Scientist: The target is a DUF302 domain-containing protein from Notoacmeibacter.

Target sequence: MKYLGLTGAVALGLAGPAIAADSQMLTKNAEGSVDEVASRLVDVAKQAGAMIVARVDHAQNAASVEADMPPTVLVIFGNPKIGTSIIQSDRKAGLDLPIRVLIWQEGEVTKIGYLDPTVLASRYELDEGAKASIEKMAGALNKLTDAAATAK

Starting binder sequence: NNSDDDIDDIFFFFLYAAMEQGDLTEEDVEAVLKRIEKMSDERFDALMRNDPEFRELVRKVLEMRQ

Structure prediction before any mutation:
Amino acid sequence: MKYLGLTGAVALGLAGPAIAADSQMLTKNAEGSVDEVASRLVDVAKQAGAMIVARVDHAQNAASVEADMPPTVLVIFGNPKIGTSIIQSDRKAGLDLPIRVLIWQEGEVTKIGYLDPTVLASRYELDEGAKASIEKMAGALNKLTDAAATAK
Amino acid sequence: NNSDDDIDDIFFFFLYAAMEQGDLTEEDVEAVLKRIEKMSDERFDALMRNDPEFRELVRKVLEMRQ
Repeated sequence: MKYLGLTGAVALGLAGPAIAADSQMLTKNAEGSVDEVASRLVDVAKQAGAMIVARVDHAQNAASVEADMPPTVLVIFGNPKIGTSIIQSDRKAGLDLPIRVLIWQEGEVTKIGYLDPTVLASRYELDEGAKASIEKMAGALNKLTDAAATAK
Repeated sequence: NNSDDDIDDIFFFFLYAAMEQGDLTEEDVEAVLKRIEKMSDERFDALMRNDPEFRELVRKVLEMRQ
């Protein structure tokens, strides 16, 4: 049995799956703490007529199992006036609705992230009305997250 | 960057979808009218000139109010 020399040639890592996941997420920097940004997002979403479904504090949940995690909050919100027609077009789209926005601490920077809603048009078999609604949803999310990102 | 205008735009966007499905309610009508009332004349005129869906929403809302 021969030894194969692996010196210097084996260090290549495969980062493909992590890179693919990041390419679907839109991210922004935000001013303030994670909790402040999440609260602003909830407020502007409500003002725009959305329903808040949940606010999940991942760091608090981690603490309940004695694990450390920097501040990480998931906000789930939606509007059935938009979501219903999308899900009626392809019910499997209900897996990705209502919209989820993640706010997390990365070093000294607060980040906001969400999956680009236009991906749903390629993921599911949606009619043209549902595709148009997704484009408007993408614009709405951009504006809501911009508003949440800025301290006033 | 007027965040109030952006928030109103998102609200109207939800209502455009409801309008196309025939799902506008009386509560929706009242909410649209309240936002229009608070909106500046300049903003209202710009929307009426530039946004066909806004024009149709206003027409529909007024029709539903008699």

All structures and binding changes discussed here are computed predictions, not measurements.

Binder Ser3, in the first helix, has no stable target contact. Would S3E disrupt binding?

Colleague: No, it is predicted to enhance binding, and becomes the baseline. Glu3 rests against target Ala147 and forms a salt bridge with Lys152, probably because glutamate supplies the reach and negative charge that serine lacks.

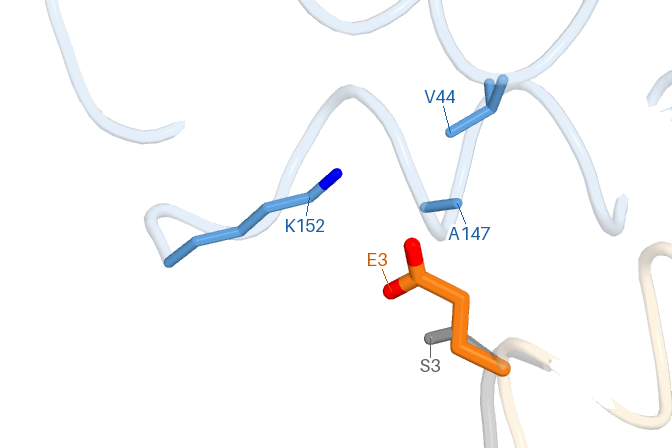
S3E beside target Val44, Ala147 and Lys152, with the old side chain gray, the new one orange and target residues blue. In every panel, a dashed line is a polar contact in that particular model; the text follows the consensus of the predictions, so the two can differ.

Scientist: Binder Phe11 lies against target Ala48. Summarise the binding consequence of F11M.

Colleague: Essentially unaltered predicted binding, so Phe11 stays. Methionine also covers Ala48, and contacts gained and lost elsewhere may balance out.

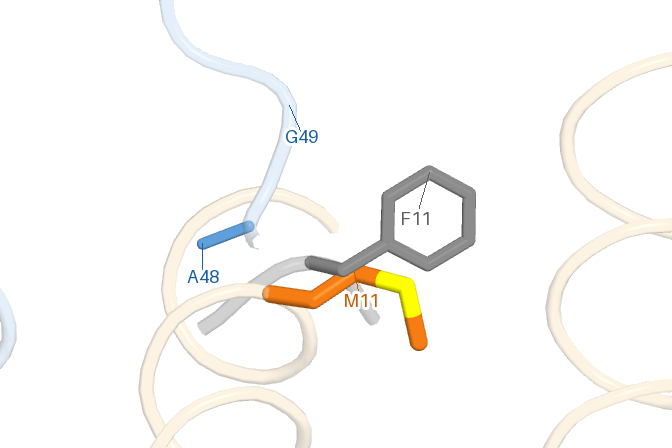
F11M beside target Ala48 and Gly49.

Scientist: Binder Leu15 makes no lasting contact. Does the L15M mutant bind more tightly than the baseline?

Colleague: Yes, more tightly in the prediction, and the edit is kept. Met15 reaches target Lys81, perhaps because its flexible, unbranched chain can lie along lysine's hydrocarbon stem.

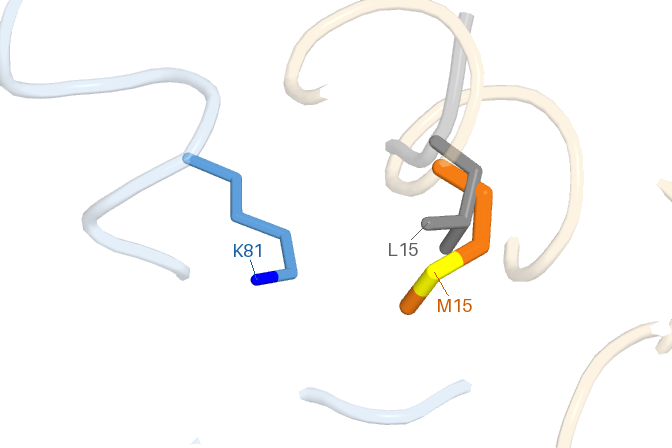
L15M beside target Lys81.

Scientist: Binder Ala17 only grazes target Lys81 and Ile82. True or false: A17L binds less tightly than the baseline.

Colleague: True, it is expected to bind less tightly. Leu17 meets target Ile82, and binder Gln21 gains a hydrogen bond to the target's Lys81 backbone. Those gains don't explain the decline.

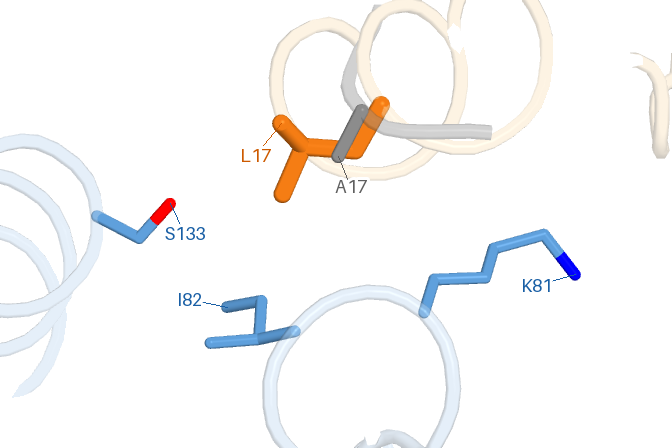
A17L with target Lys81, Ile82 and Ser133.

Scientist: Binder Phe13 touches target Ile82 and Lys136, while binder Phe14 covers target Ala48, Gly49, Ala50, Asn79 and Ile82. Predict the outcome of F13M/F14S on complex formation.

Colleague: Complex formation is predicted to be favoured, and both edits enter the baseline. Met13 keeps the same partners. Ser14 hydrogen-bonds to target Asn79 and touches Ile82, giving up the ring's other contacts. This mutant alone cannot show which edit helps.

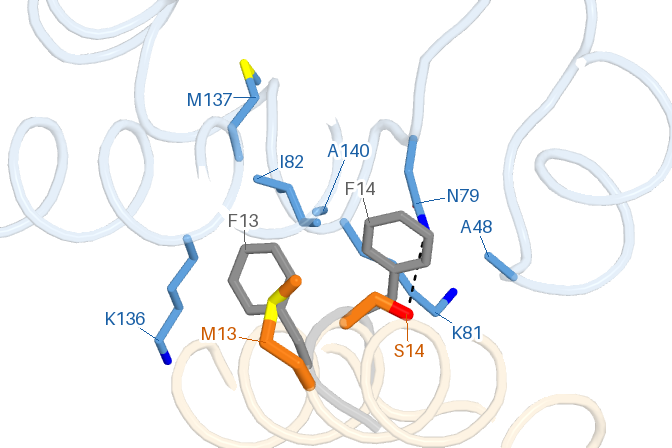
F13M/F14S with target Ala48, Asn79, Lys81, Ile82, Lys136, Met137 and Ala140.

Scientist: Judge S14F, which returns that serine beside target Asn79 and Ile82 to phenylalanine: does binding drop?

Colleague: No, predicted binding climbs, so Phe14 rejoins the baseline. Its ring spans target Ala48, Gly49, Ala50, Asn79, Lys81 and Ile82, and binder Met13 picks up target Ala140. Broad coverage seems worth more than serine's hydrogen bond, which implies that F13M drove the previous gain.

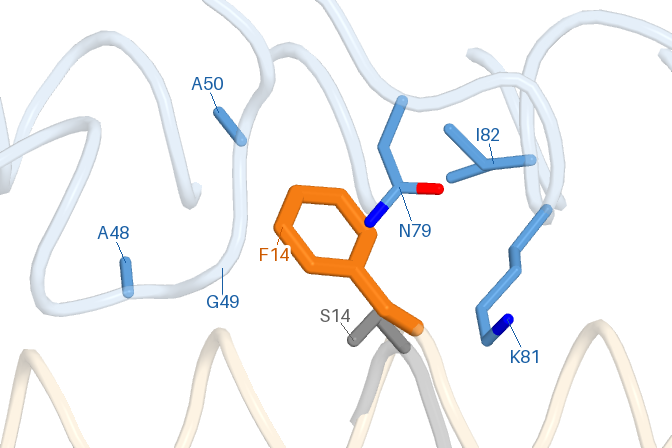
S14F with target Ala48, Gly49, Ala50, Asn79, Lys81 and Ile82.

Scientist: Arg35, in the binder's second helix, hydrogen-bonds to the backbone of target Gln47. Would R35Y disrupt binding?

Colleague: Yes, modelled binding is severely disrupted. Tyr35 keeps that hydrogen bond, but the salt bridge between binder Glu53 and target Lys136 disappears. Arginine's charge or flexibility may matter beyond the bond itself.

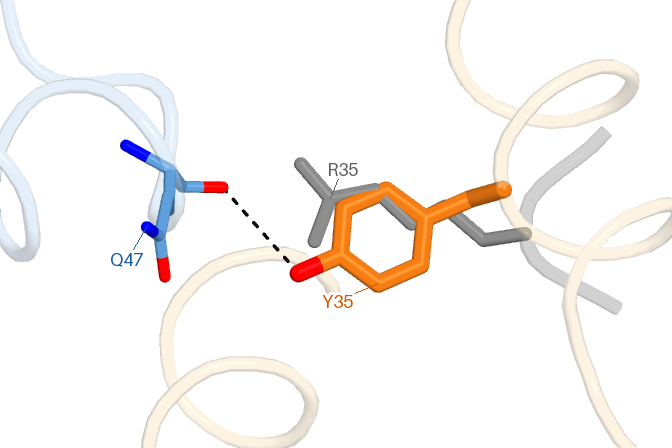
R35Y beside target Gln47.

Scientist: Binder Phe14 stretches from the target's Ala48 region across to Ile82. Summarise the consequence of F14W.

Colleague: Reduced binding, by prediction. Trp14 retains target Ala48, Gly49, Asn79 and Ile82 but loses Ala50 and Lys81. With serine also inferior, the site appears to suit phenylalanine's particular size and shape.

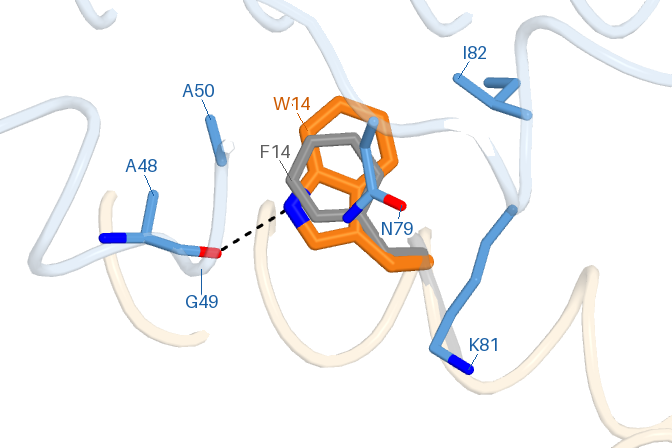
F14W with target Ala48, Gly49, Ala50, Asn79, Lys81 and Ile82.

Scientist: Binder Ala18 sits against target Lys81. Does A18L bind more tightly than the baseline?

Colleague: No, it is predicted to bind far less tightly. Leu18 still touches that lysine, but binder Phe14 and Met15 both lose it, and Met13 loses target Ala140. The extra bulk probably crowds its neighbours off the target.

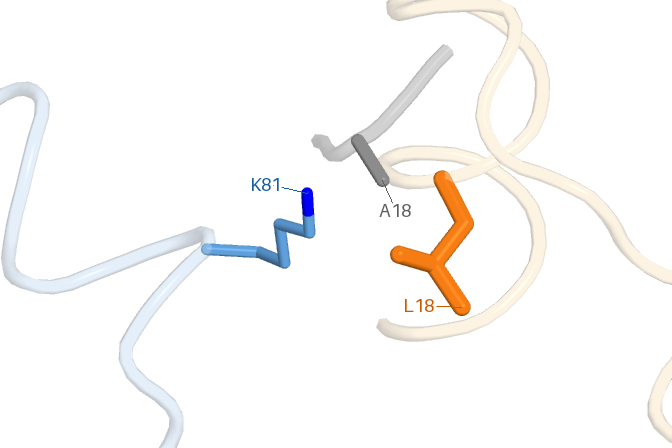
A18L beside target Lys81.

Scientist: Binder Ile10 nestles among target Ala48, Ala140 and Leu144. True or false: I10M binds less tightly than the baseline.

Colleague: True, and the computed loss is large. Met10 keeps target Ala140 and Leu144 but trades Ala48 for Lys143, while binder Met13 and Phe14 shed contacts. Isoleucine's compact, branched shape may seat this stretch of helix better.

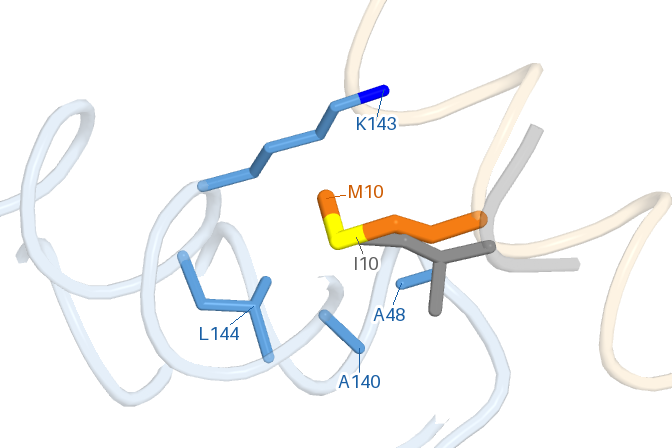
I10M with target Ala48, Ala140, Lys143 and Leu144.

Scientist: Binder Asp6 leans on target Lys143 and forms a salt bridge with it. Predict the outcome of D6L.

Colleague: Complex formation is predicted to be disfavoured. Leu6 touches target Lys143 and Ala147, and nearby contacts rearrange, but the salt bridge is gone. Nonpolar contact apparently cannot replace the charge pairing.

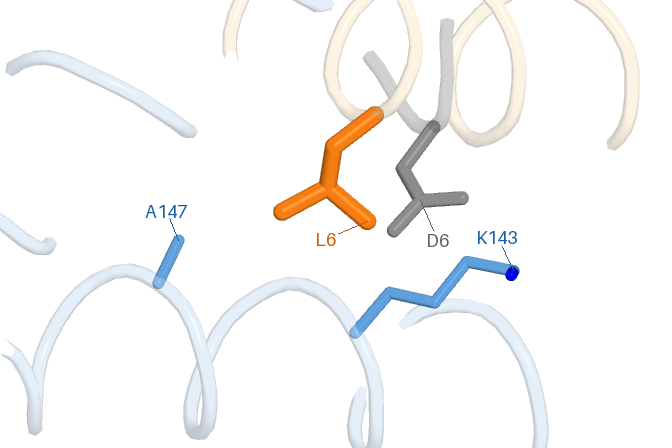
D6L beside target Lys143 and Ala147.

Scientist: Binder Asp9 just brushes target Lys143. Judge D9Y: does binding drop?

Colleague: Yes, predicted binding drops. Tyr9 lies against the lysine, while binder Met13 loses target Ala140. Replacing a negative charge with a bulky ring beside lysine may be the cost.

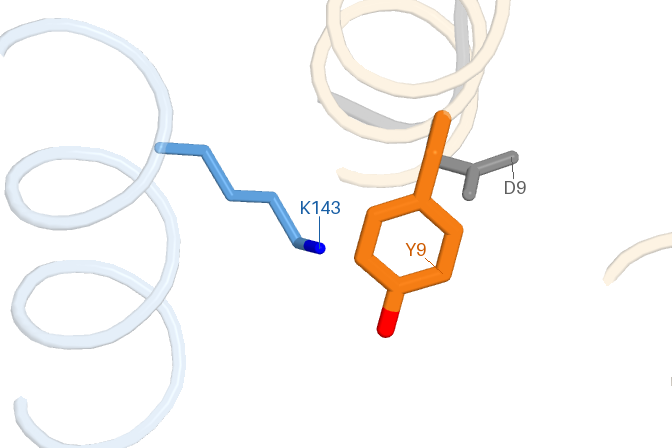
D9Y beside target Lys143.

Scientist: Would D9E, at that same glancing contact with target Lys143, disrupt binding?

Colleague: No, modelled binding looks undisturbed, and Asp9 stays. Glu9 forms a salt bridge with the lysine for no clear benefit, possibly because binder Asp6 already pairs with it.

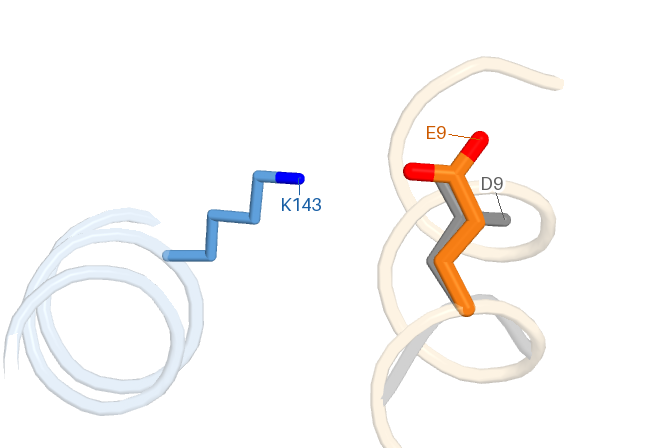
D9E beside target Lys143.

Scientist: Back to binder Phe11, resting on target Ala48. Summarise the consequence of F11Q.

Colleague: Weaker predicted binding. Gln11 still meets Ala48, but a polar amide is probably a poorer partner for alanine's methyl group than phenylalanine or methionine is.

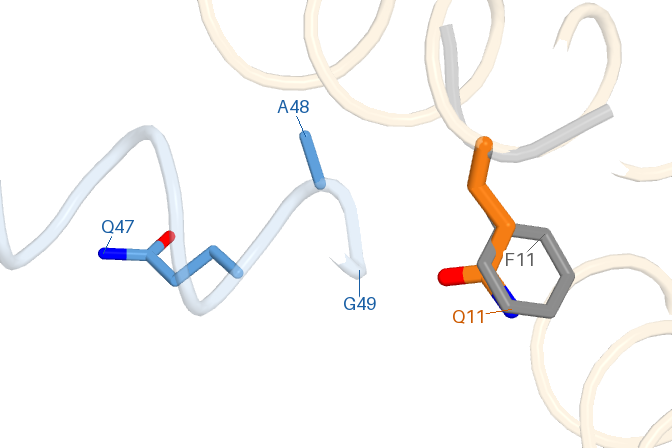
F11Q with target Gln47, Ala48 and Gly49.

Scientist: Does F11L, replacing the same ring over target Ala48, bind more tightly than the baseline?

Colleague: No, less tightly, according to the prediction. Leu11 keeps that contact and binder Gln21 gains target Ser85, so the contacts offer no explanation. Since methionine is tolerated, reach or shape may matter alongside hydrophobicity.

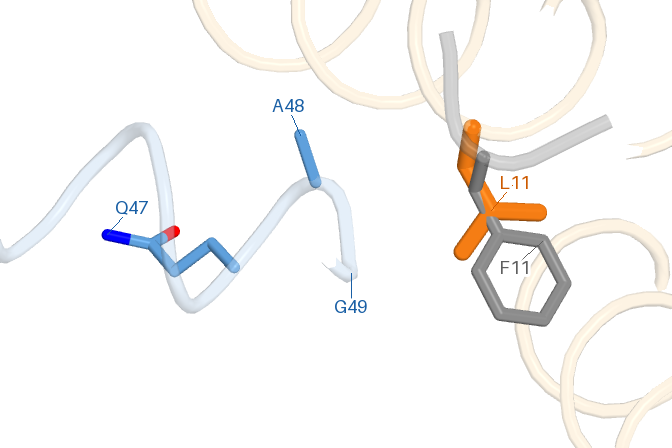
F11L with target Gln47, Ala48 and Gly49.

Scientist: Binder Arg35 still bonds to the target's Gln47 backbone. True or false: R35V binds less tightly than the baseline.

Colleague: True, weaker binding is expected. Val35 has no stable target contact, presumably because its side chain is short and cannot donate a hydrogen bond.

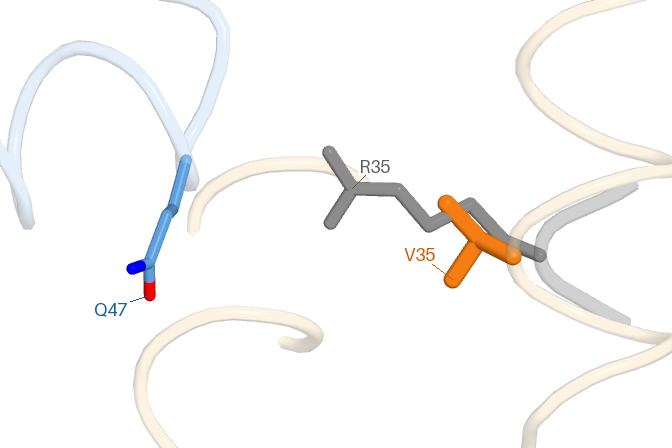
R35V beside target Gln47.

Scientist: Binder Ile10 occupies the patch formed by target Ala48, Ala140 and Leu144. Predict the outcome of I10K.

Colleague: Complex formation is predicted to be strongly disfavoured. The mutant cannot be placed reliably on the target, so its contacts are unknown. A positive charge would plausibly be costly in a nonpolar patch next to target Lys143.

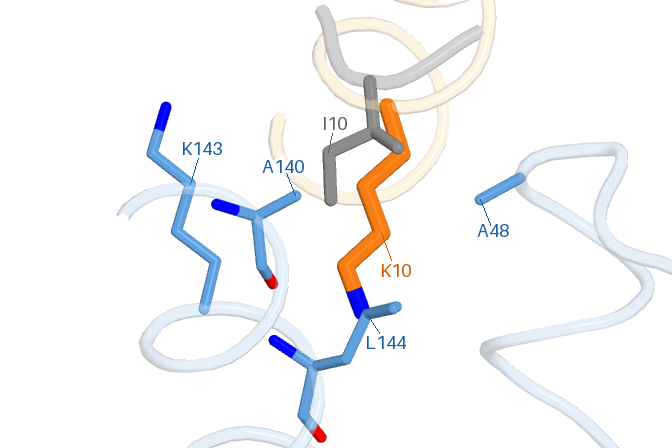
I10K laid onto the baseline's pose, with target Ala48, Ala140, Lys143 and Leu144.

Scientist: Which design comes out best overall?

Colleague: The one carrying S3E/F13M/L15M. It is predicted to bind far better than the starting binder, with a confidently modelled interface.

Final sequence: NNEDDDIDDIFFMFMYAAMEQGDLTEEDVEAVLKRIEKMSDERFDALMRNDPEFRELVRKVLEMRQ

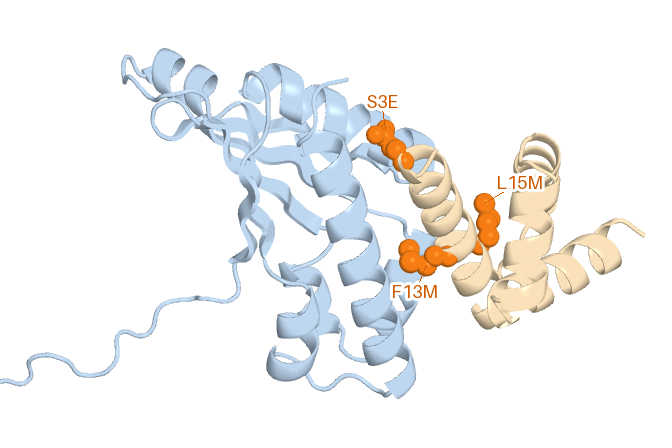
The whole final complex, with the target pale blue, the binder pale orange and the side chains changed by S3E/F13M/L15M as orange spheres.

Scientist: What does this target want from a binder?

Colleague: The predictions favour a closely fitted nonpolar face on the binder's first helix. At its centre, branched Ile10 meets target Ala48, Ala140 and Leu144, and aromatic Phe14 spans the target surface from Ala48 across to Ile82. Around them, the binder does best with phenylalanine or methionine at 11, flexible methionines at 13 and 15, and small alanines at 17 and 18.

At the edges, they favour acidic binder residues facing target lysines: Glu3 with Lys152, Asp6 with Lys143, and either acid at position 9. Binder Arg35, bonded to the target's Gln47 backbone, outperforms both replacements. Binder Asp28 and Glu53 also pair with target Lys81 and Lys136, respectively, though no edit tests them.

The predictions argue against leucine's bulk at binder positions 17 and 18, methionine or lysine at 10, glutamine or leucine at 11, serine or tryptophan at 14, and trading away the charges at 6, 9 and 35.